# Substitutions in an antibody Fv against an FeS cluster biogenesis domain-containing protein

The target was an FeS cluster biogenesis domain-containing protein, or possibly one domain of it: MLEKLIGAQILTVSDDSIEVKLGDEIHTLEIISDGGGCCGYADFTTNLLYSENDFRNPIITNVVMDDGDDSRCDTSVVTFYGEAKSLVTIESEAGSASGYSYGAFVTLRCKALGIDEDLASW

The site lay across β-strands and adjoining loops, where aspartates and glutamates were mixed with polar and hydrophobic side chains.

The starting binder was an antibody Fv: VH: QVQLVQSGAEVKKPGSSVKVSCKASGYTFEVYKISWVRQAPGQGLEYLGYIIPVNDETNYNDKFKGRVTITADKSTSTAYMELSSLRSEDTAVYYCARGPMRLRGTLFPVWGQGTMVTVSS VL: DVVMTQSPLSLPVTLGQPASISCRSSQSLVDSKGNNWLYWFQQRPGQSPRRLIYKASILDSGVPDRFSGSGSGTDFTLKISRVEAEDVGVYYCMQGIQLPYTFGQGTKLEIK

Backbone model:
């Protein structure tokens, strides 16, 4: 699913969205989170790893997702790579204080590209 | 498996320097912090600082300002901590630990085995 | 720096009995979202520290249910409902709300 972003050009990066150009089309990737039922939590952080003044509109060459190793919450790091440099990371976490699943999630979504990727879920 | 494997024990004289290595495996090295924590014999834990390898961002505890240097080699997935102008009170076990880039998060889920550094004349 | 104060520093406990360790911070560990950035670590003799608890109350992978964490703001507690022989070691609280991260002095748990 995330492989569809290879070859896309990053236009903008905000806290909860990434705008890309793929071919002649502009798409918005949205990062959506929900704590689930009464008692879950979901958090994410988007890290921009390049200066837009120095490295205008870089092209994504690969996307890698690392899963965390914590048993009482779900974590991941998604890394968008460019030619010689990491471009963006998304750090995600979903869980609960009790350890019960309440349906908490962080999702990377772009309907036009058929992207609906669970980054963390609990 | 995420693992951090540190270099072996060292015996040093006062005034010299030590460089401890921490080799990481089982994850994307460059996008996680490597932090360093020390423990003098019979004492508690003391935070030294971190590096984020992707951009070489570092932060040091002001207590060690000017004596600690933390570096990373992305090609070998190895972080290093160098402590200069060694004193007898720097005798300790030095640990590396992995954490997220963000300030607040799942801190220190994985620790190295520790490296004993003994400073004696 | 945030000062972390543990009590007791030495905790002899009869096997099978409960244990309780207190941790206090010199300032609030609560962020604007209500999270308490307080961690508990266990260090068994001769080993590296092991994280037990994240965000004051969330148990890590492989941590037995006899461990629990509670508290908010500046006052936190680690409890062991029934102490086992494998629980021998030193327990540290740590604040993770601001740099430099700081640890309590440690509580040495021993079997009487």
């Amino acid at each position: 699913m995330l492989e569809k972003l290879i070859g896309a050009q990053i236009l903008t990066v905000s806290d909860d969205s990434i705008e890309v150009k793929l071919g002649d089309e502009i798409h918005t990737l949205e990062i959506i989170s929900d704590g689930g039922g009464c008692c879950g939590y979901a958090d994410f952080t988007t890290n921009l790893l390049y200066s837009e003044n120095d490295f205008r509109n870089p092209i994504i060459t690969n996307v890698v997702m690392d899963d965390g190793d914590d048993s009482r919450c779900d974590t991941s790091v998604v890394t968008f790579y460019g030619e010689a440099k990491s471009l963006v990371t998304i750090e995600s976490e979903a869980g609960s204080a009790s350890g019960y699943s309440y349906g908490a999630f962080v999702t990377l979504r772009c309907k036009a590209l058929g992207i609906d990727e669970d980054l963390a879920s609990w | 498996q995420v693992q951090l494997v540190q270099s072996g024990a060292e015996v040093k004289k006062p005034g010299s320097s030590v460089k401890v290595s921490c080799k990481a495996s089982g994850y994307t090295f460059e996008v996680y912090k490597i932090s360093w924590v020390r423990q003098a014999p019979g004492q508690g834990l003391e935070y030294l600082g971190y590096i984020i390898p992707v951009n070489d961002e570092t932060n040091y505890n002001d207590k060690f300002k000017g004596r600690v240097t933390i570096t990373a080699d992305k090609s070998t997935s190895t972080a290093y901590m160098e402590l200069s102008s060694l004193r007898s009170e720097d005798t300790a076990v030095y640990y590396c630990a992995r954490g997220p880039m963000r300030l607040r998060g799942t801190l220190f889920p994985v620790w190295g085995q520790g490296t004993m550094v003994t400073v004696s004349s | 720096d945030v000062v972390m104060t543990q009590s007791p520093l030495s905790l002899p406990v009869t096997l099978g009995q409960p244990a309780s360790i207190s941790c206090r911070s010199s300032q609030s560990l609560v962020d604007s979202k209500g999270n308490n950035w307080l961690y508990w670590f266990q260090q068994r003799p001769g080993q590296s520290p092991r994280r037990l608890i994240y965000k004051a109350s969330i148990l890590d992978s492989g941590v037995p249910d006899r461990f629990s964490g509670s508290g908010s703001g500046t006052d936190f507690t680690l409890k062991i409902s029934r102490v086992e022989a494998e629980d021998v070691g030193v327990y540290y609280c740590m604040q993770g709300i601001q740099l430099p991260y700081t640890f309590g002095q440690g509580t040495k748990l021993e079997i009487k």

Binder residues are marked VH or VL and numbered sequentially along each chain; unmarked residues belong to the target. All structures and binding changes were computed predictions, not measurements.

## 1. VH Glu30 to Gln and VL Ile58 to Leu

VH Glu30 in CDR-H1 hydrogen-bonded to Ser86, and VL Ile58 in CDR-L2 rested against Tyr41, Arg72, Ser96 and Ala97. Predicted affinity decreased, so the starting Fv remained the working design. The variant could not be placed reliably, leaving the cause unclear.

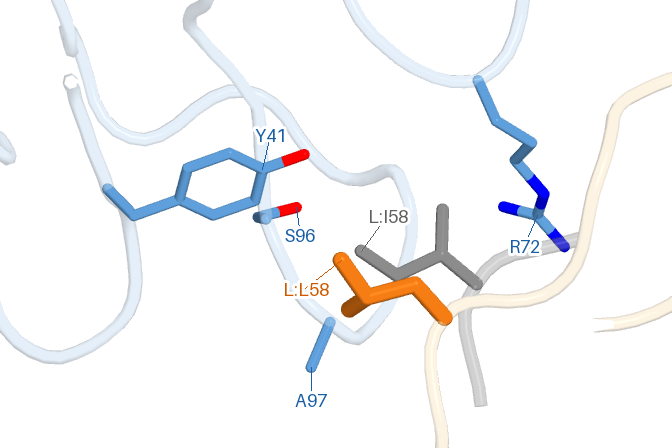
VL Ile58 (gray) to Leu (orange), with target Tyr41, Arg72, Ser96 and Ala97 in blue. Here and below, any dashes link polar atoms that lie close in one sampled model; the text follows the consensus of the predictions, so the two can differ.

## 2. VH Tyr32 to Arg

VH Tyr32 in CDR-H1 lay against Val77. Its substitution sharply decreased predicted affinity and was dropped. No dependable pose emerged, but a flexible, charged side chain probably suited the hydrophobic valine less than a ring did.

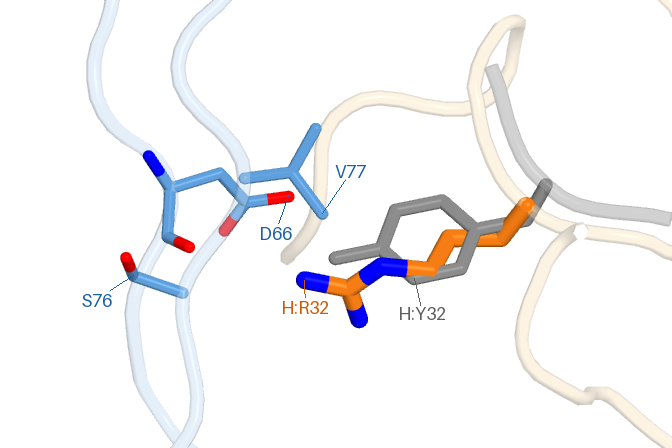
VH Tyr32 to Arg, with target Asp66, Ser76 and Val77.

## 3. VH Glu30 to Leu and VL Asn35 to Leu

VH Glu30 bonded to Ser86, while VL Asn35 in CDR-L1 had no consistent target partner. The pair was discarded after a large decrease in predicted affinity. The pose was uncertain, though leucine's inability to keep the Ser86 hydrogen bond may have contributed.

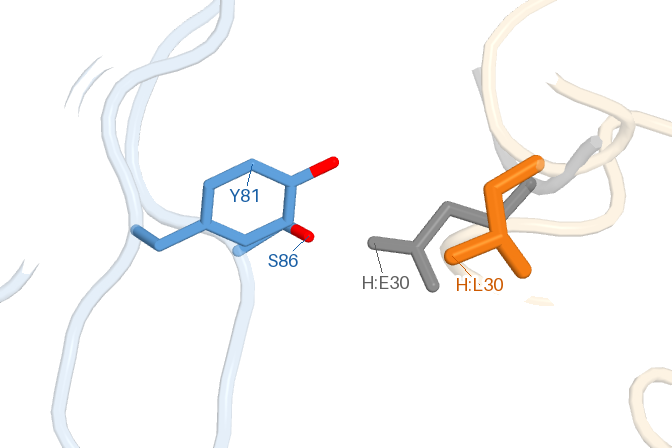
VH Glu30 to Leu, with target Tyr81 and Ser86.

## 4. VL Ile58 to Trp

VL Ile58 sat among Tyr41, Arg72, Ser96 and Ala97. Predicted affinity increased greatly, and this variant became the working design.

Tryptophan kept those neighbors and also reached Cys73 and Gly95, suggesting that its broad ring covered a patch too wide for isoleucine or leucine. Elsewhere, VH Glu30 gained a hydrogen bond to Tyr81, VH Val31 met Val77, and VH Met101 packed against Glu91.

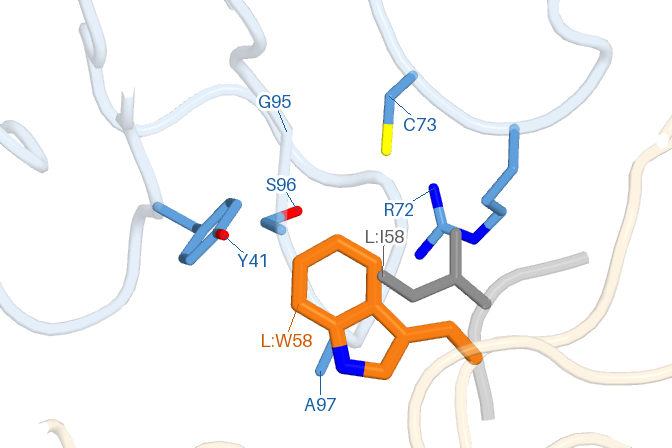
VL Ile58 to Trp, with target Tyr41, Arg72, Cys73 and Gly95 through Ala97.

## 5. VH Arg102 to Leu and VL Trp58 to Ile

VH Arg102 in CDR-H3 formed salt bridges with Asp43 and Glu93 and hydrogen-bonded to Thr45 and, through backbone, Glu91. VL Trp58 covered the Tyr41 patch. Predicted affinity fell steeply, and neither substitution was kept. There was no reliable pose, and undoing step 4 could alone have explained the loss.

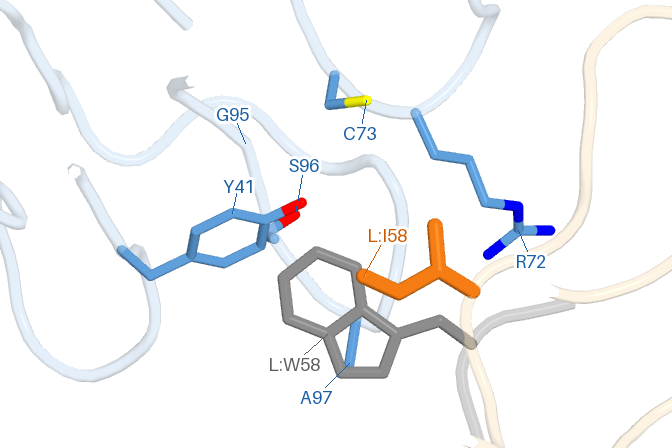
VL Trp58 to Ile, with target Tyr41, Arg72, Cys73 and Gly95 through Ala97.

## 6. VH Arg102 to Gly and VL Asp60 to Leu

VH Arg102 bridged Asp43 and Glu93, while VL Asp60 in CDR-L2 grazed Ser71. A large decrease in predicted affinity left the working design unchanged. Glycine only brushed Glu91, and leucine lightly touched Asp70 through Arg72. Removing the arginine side chain probably left the strands poorly covered, although its effect was not isolated.

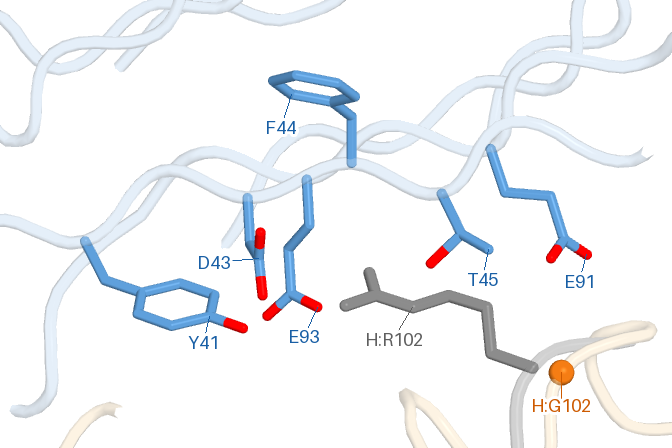
VH Arg102 to Gly, with target Asp43, Thr45, Glu91 and Glu93.

## 7. VH Glu30 to Tyr and VH Val31 to Tyr

VH Glu30 hydrogen-bonded to Tyr81 and Ser86, and VH Val31 touched Val77. With both replaced, predicted affinity decreased markedly, and the variant was set aside. Its placement was uncertain; adjacent bulky rings may have crowded CDR-H1 against the strands.

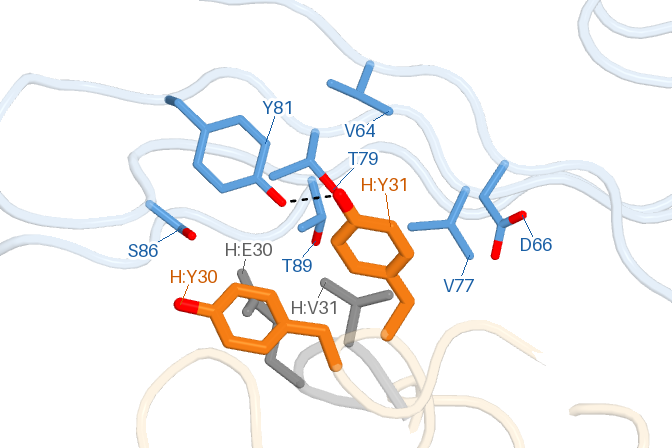
VH Glu30 to Tyr and VH Val31 to Tyr, with target Val77, Tyr81, Ser86 and Thr89.

## 8. VH Tyr27 to Phe and VH Arg102 to His

VH Tyr27 in CDR-H1 made no stable target contact, whereas VH Arg102 engaged Asp43, Thr45, Glu91 and Glu93. Predicted affinity increased, and both substitutions were carried forward.

Phenylalanine merely grazed Asp66. Histidine gave up the salt bridges, kept the backbone bond to Glu91, and both packed against and hydrogen-bonded to Asn47. VH Leu103 now reached Asp43 and Phe44, and VH Met101 reached Leu49, though the VH contacts gained in step 4 disappeared. The compact ring may have let CDR-H3 settle better, but neither substitution was tested alone.

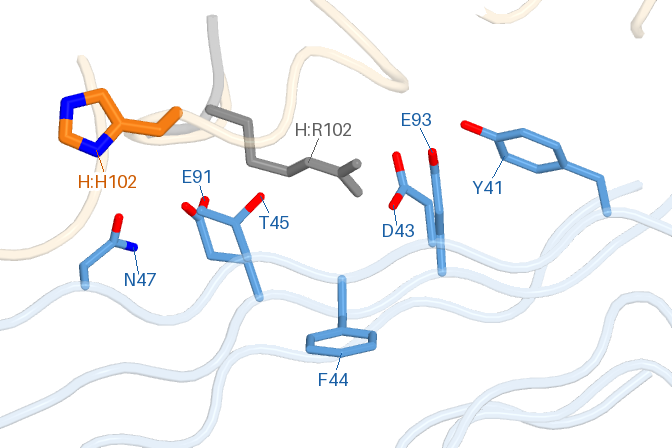
VH Arg102 to His, with target Asp43, Phe44, Thr45, Asn47, Glu91 and Glu93.

## 9. VH Gly105 to Arg

VH Gly105 in CDR-H3 lay just within reach of Glu93. Arginine decreased predicted affinity and was not retained. It leaned on Glu93 without forming a salt bridge, and VH Leu103 lost Asp43. The added bulk may have disturbed the loop despite the complementary charge.

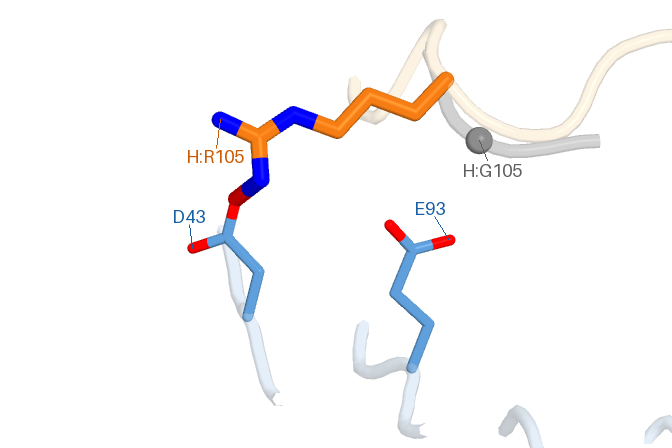
VH Gly105 to Arg, with target Asp43 and Glu93.

## 10. VH His102 to Arg and VL Trp58 to Ile

VH His102 bonded to Asn47 and Glu91, and VL Trp58 covered Tyr41 and Gly95 through Ala97. Reverting both lowered predicted affinity, so the working design stood. Arginine recovered its salt bridges, but VH Leu103 lost Asp43, Phe44 and its backbone bond to Glu91, while isoleucine reached only Tyr41 and Arg72. Charge pairing apparently did not repay the lost packing.

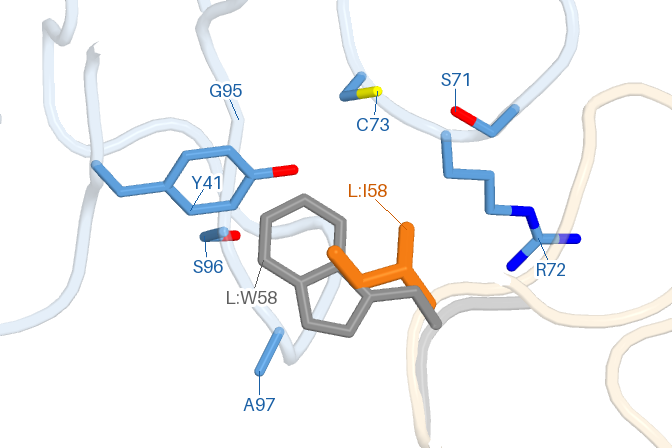
VL Trp58 to Ile, with target Tyr41, Arg72 and Gly95 through Ala97.

## 11. VH Met101 to Glu

VH Met101 lay across Asn47 and Leu49, with a backbone hydrogen bond to Glu91. Predicted affinity dropped sharply, and methionine stayed. Although no trustworthy pose was found, a carboxylate would probably pack poorly against Leu49 and be repelled by Glu91.

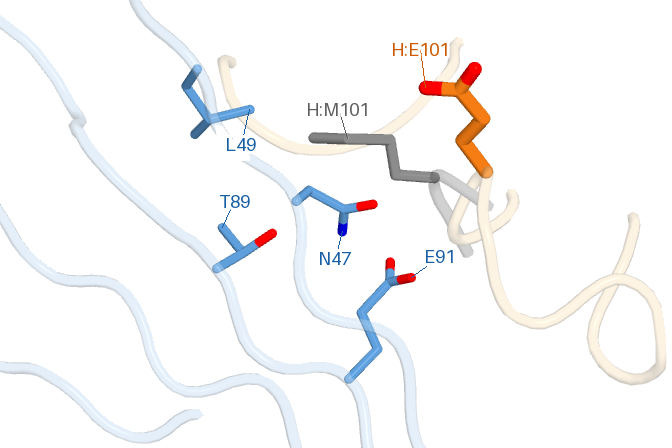
VH Met101 to Glu, with target Asn47, Leu49, Thr89 and Glu91.

## 12. VH Glu30 to Tyr and VL Lys55 to Tyr

VH Glu30 bonded to Ser86, and VL Lys55 in CDR-L2 lay against Tyr41. The pair greatly decreased predicted affinity and was dropped.

VH Tyr30 packed against and hydrogen-bonded to Tyr81, while VL Tyr55 only skimmed Tyr41 and Glu93. The Fv shifted, losing hydrogen bonds from VH Thr28 and VH Tyr32 to Asp66. Accommodating the rings may have cost more than the new contacts returned.

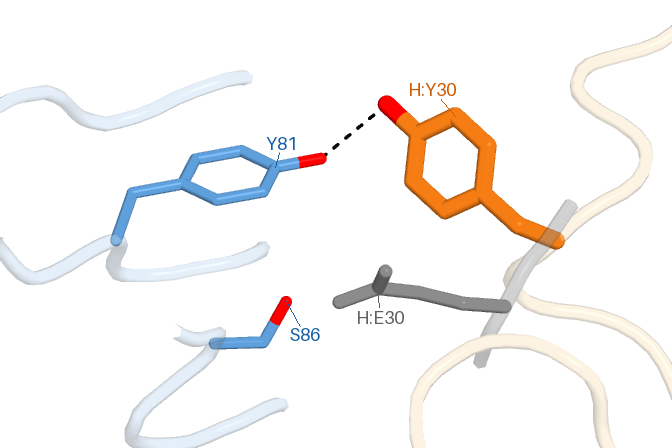
VH Glu30 to Tyr, with target Tyr81 and Ser86.

## 13. VH Phe27 to Gln and VL Ser61 to His

VH Phe27 made glancing contact with Asp66, as did VL Ser61 in CDR-L2 with Ser71. An increase in predicted affinity brought both substitutions into the working design.

Glutamine packed against Val64, and histidine against Arg72, Asp74 and Trp122. VH Thr28 traded its backbone bond to Asp66 for packing against Val64 and Tyr81, and VH Glu30 regained Tyr81. Fuller contact in either region, or both, could explain the gain.

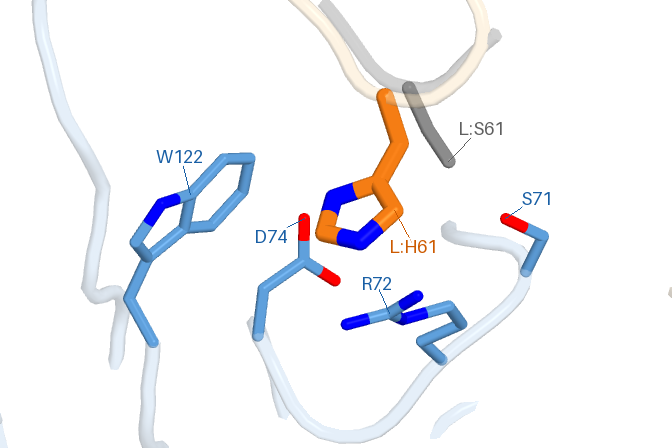
VL Ser61 to His, with the old binder overlaid on the new pose beside target Ser71, Arg72, Asp74 and Trp122.

## 14. VH Gln27 to Tyr and VH Pro100 to Tyr

VH Gln27 touched Val64, and VH Pro100 in CDR-H3 rested on Glu91. Predicted affinity decreased steeply, and neither substitution was kept. VH Tyr100 hydrogen-bonded to Thr75 and also met Ser76, Val77 and Glu91, but VH Tyr27 only brushed Asp66. The pose moved, and CDR-H1's losses at Val64 and Tyr81 may have outweighed the additions.

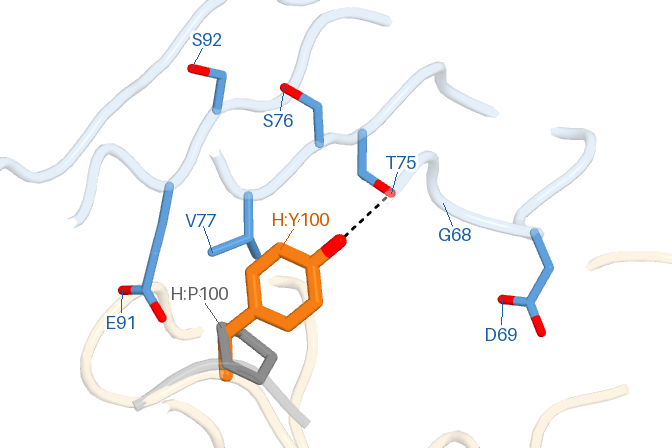
VH Pro100 to Tyr, with target Thr75, Ser76, Val77 and Glu91.

## 15. VH Val54 to Asn and VH Pro100 to Asp

VH Val54 in CDR-H2 contacted Leu49, and VH Pro100 contacted Glu91. A large fall in predicted affinity ruled the pair out. The pose was unresolved; possible causes included weaker hydrophobic packing, repulsion from Glu91 and the loss of proline's rigidity.

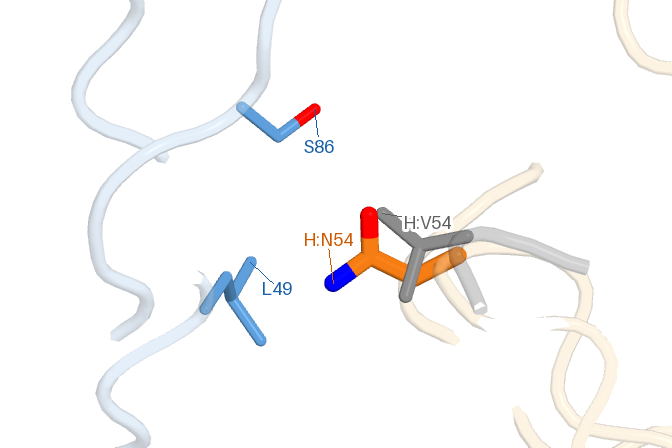
VH Val54 to Asn, overlaid on the earlier design's pose, with target Leu49 and Ser86.

## 16. VH His102 to Tyr and VL His61 to Ser

VH His102 hydrogen-bonded to Asn47, and VL His61 sat against Arg72, Asp74 and Trp122. Predicted affinity decreased, so both histidines stayed.

Tyrosine touched Asn47 without the hydrogen bond, and VH Met101 exchanged Asn47 and Leu49 for Thr89. Serine bonded to Asp70 and kept Trp122 but lost Arg72 and Asp74. Either set of losses could have been responsible.

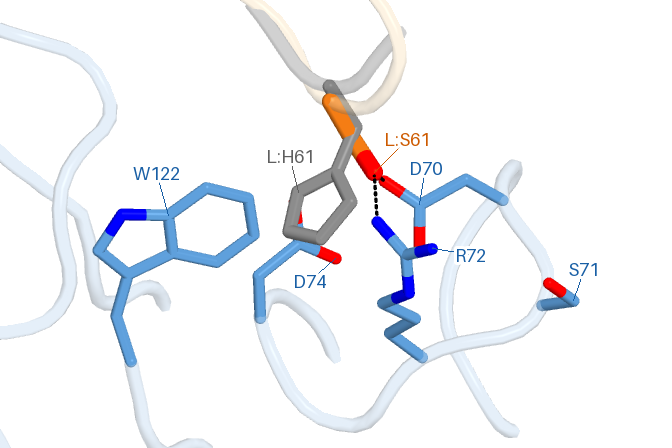
VL His61 to Ser, with target Asp70, Arg72, Asp74 and Trp122.

## The best design

The best design came from step 13 and carried VH Tyr27 to Gln, VH Arg102 to His, VL Ile58 to Trp and VL Ser61 to His. Its interface was confidently modelled, and its predicted affinity far exceeded the starting Fv's.

Its sequence was: VH: QVQLVQSGAEVKKPGSSVKVSCKASGQTFEVYKISWVRQAPGQGLEYLGYIIPVNDETNYNDKFKGRVTITADKSTSTAYMELSSLRSEDTAVYYCARGPMHLRGTLFPVWGQGTMVTVSS VL: DVVMTQSPLSLPVTLGQPASISCRSSQSLVDSKGNNWLYWFQQRPGQSPRRLIYKASWLDHGVPDRFSGSGSGTDFTLKISRVEAEDVGVYYCMQGIQLPYTFGQGTKLEIK

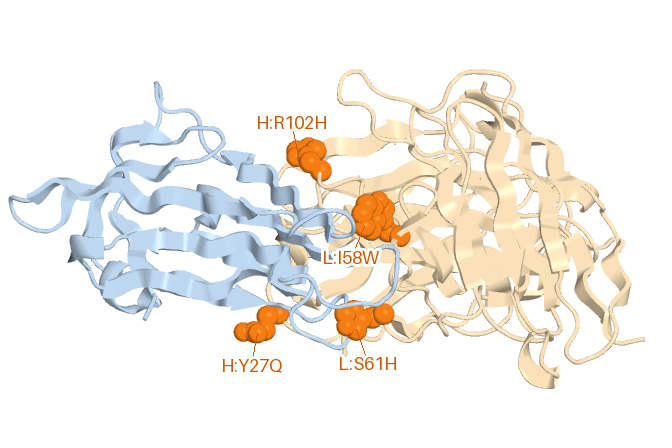
The final complex, with the target pale blue, the binder pale orange and side chains that differ from the start as orange spheres.

## What the predictions favored

The clearest preference was for tryptophan's large aromatic surface at VL 58, spanning Tyr41, Ser96 and Ala97. Single substitutions also supported keeping aromatic VH Tyr32 on Val77, hydrophobic VH Met101 on Leu49 and small VH Gly105.

Paired substitutions, with less certain credit, favored a compact hydrogen-bonding histidine at VH 102, glutamine at VH 27 and histidine at VL 61. They also favored retaining VH Glu30 for its hydrogen bonds and VH Pro100 against Glu91. In the best design, VH 101 to 103 made backbone bonds to Glu91, with VH Leu103 packed across the strands.

The predictions disfavored new acids near Glu91, extra tyrosines in CDR-H1 or at VH 100, and arginine at VH 32 or VH 105. Despite its acidity, this site appeared to reward close fit more than added positive charge.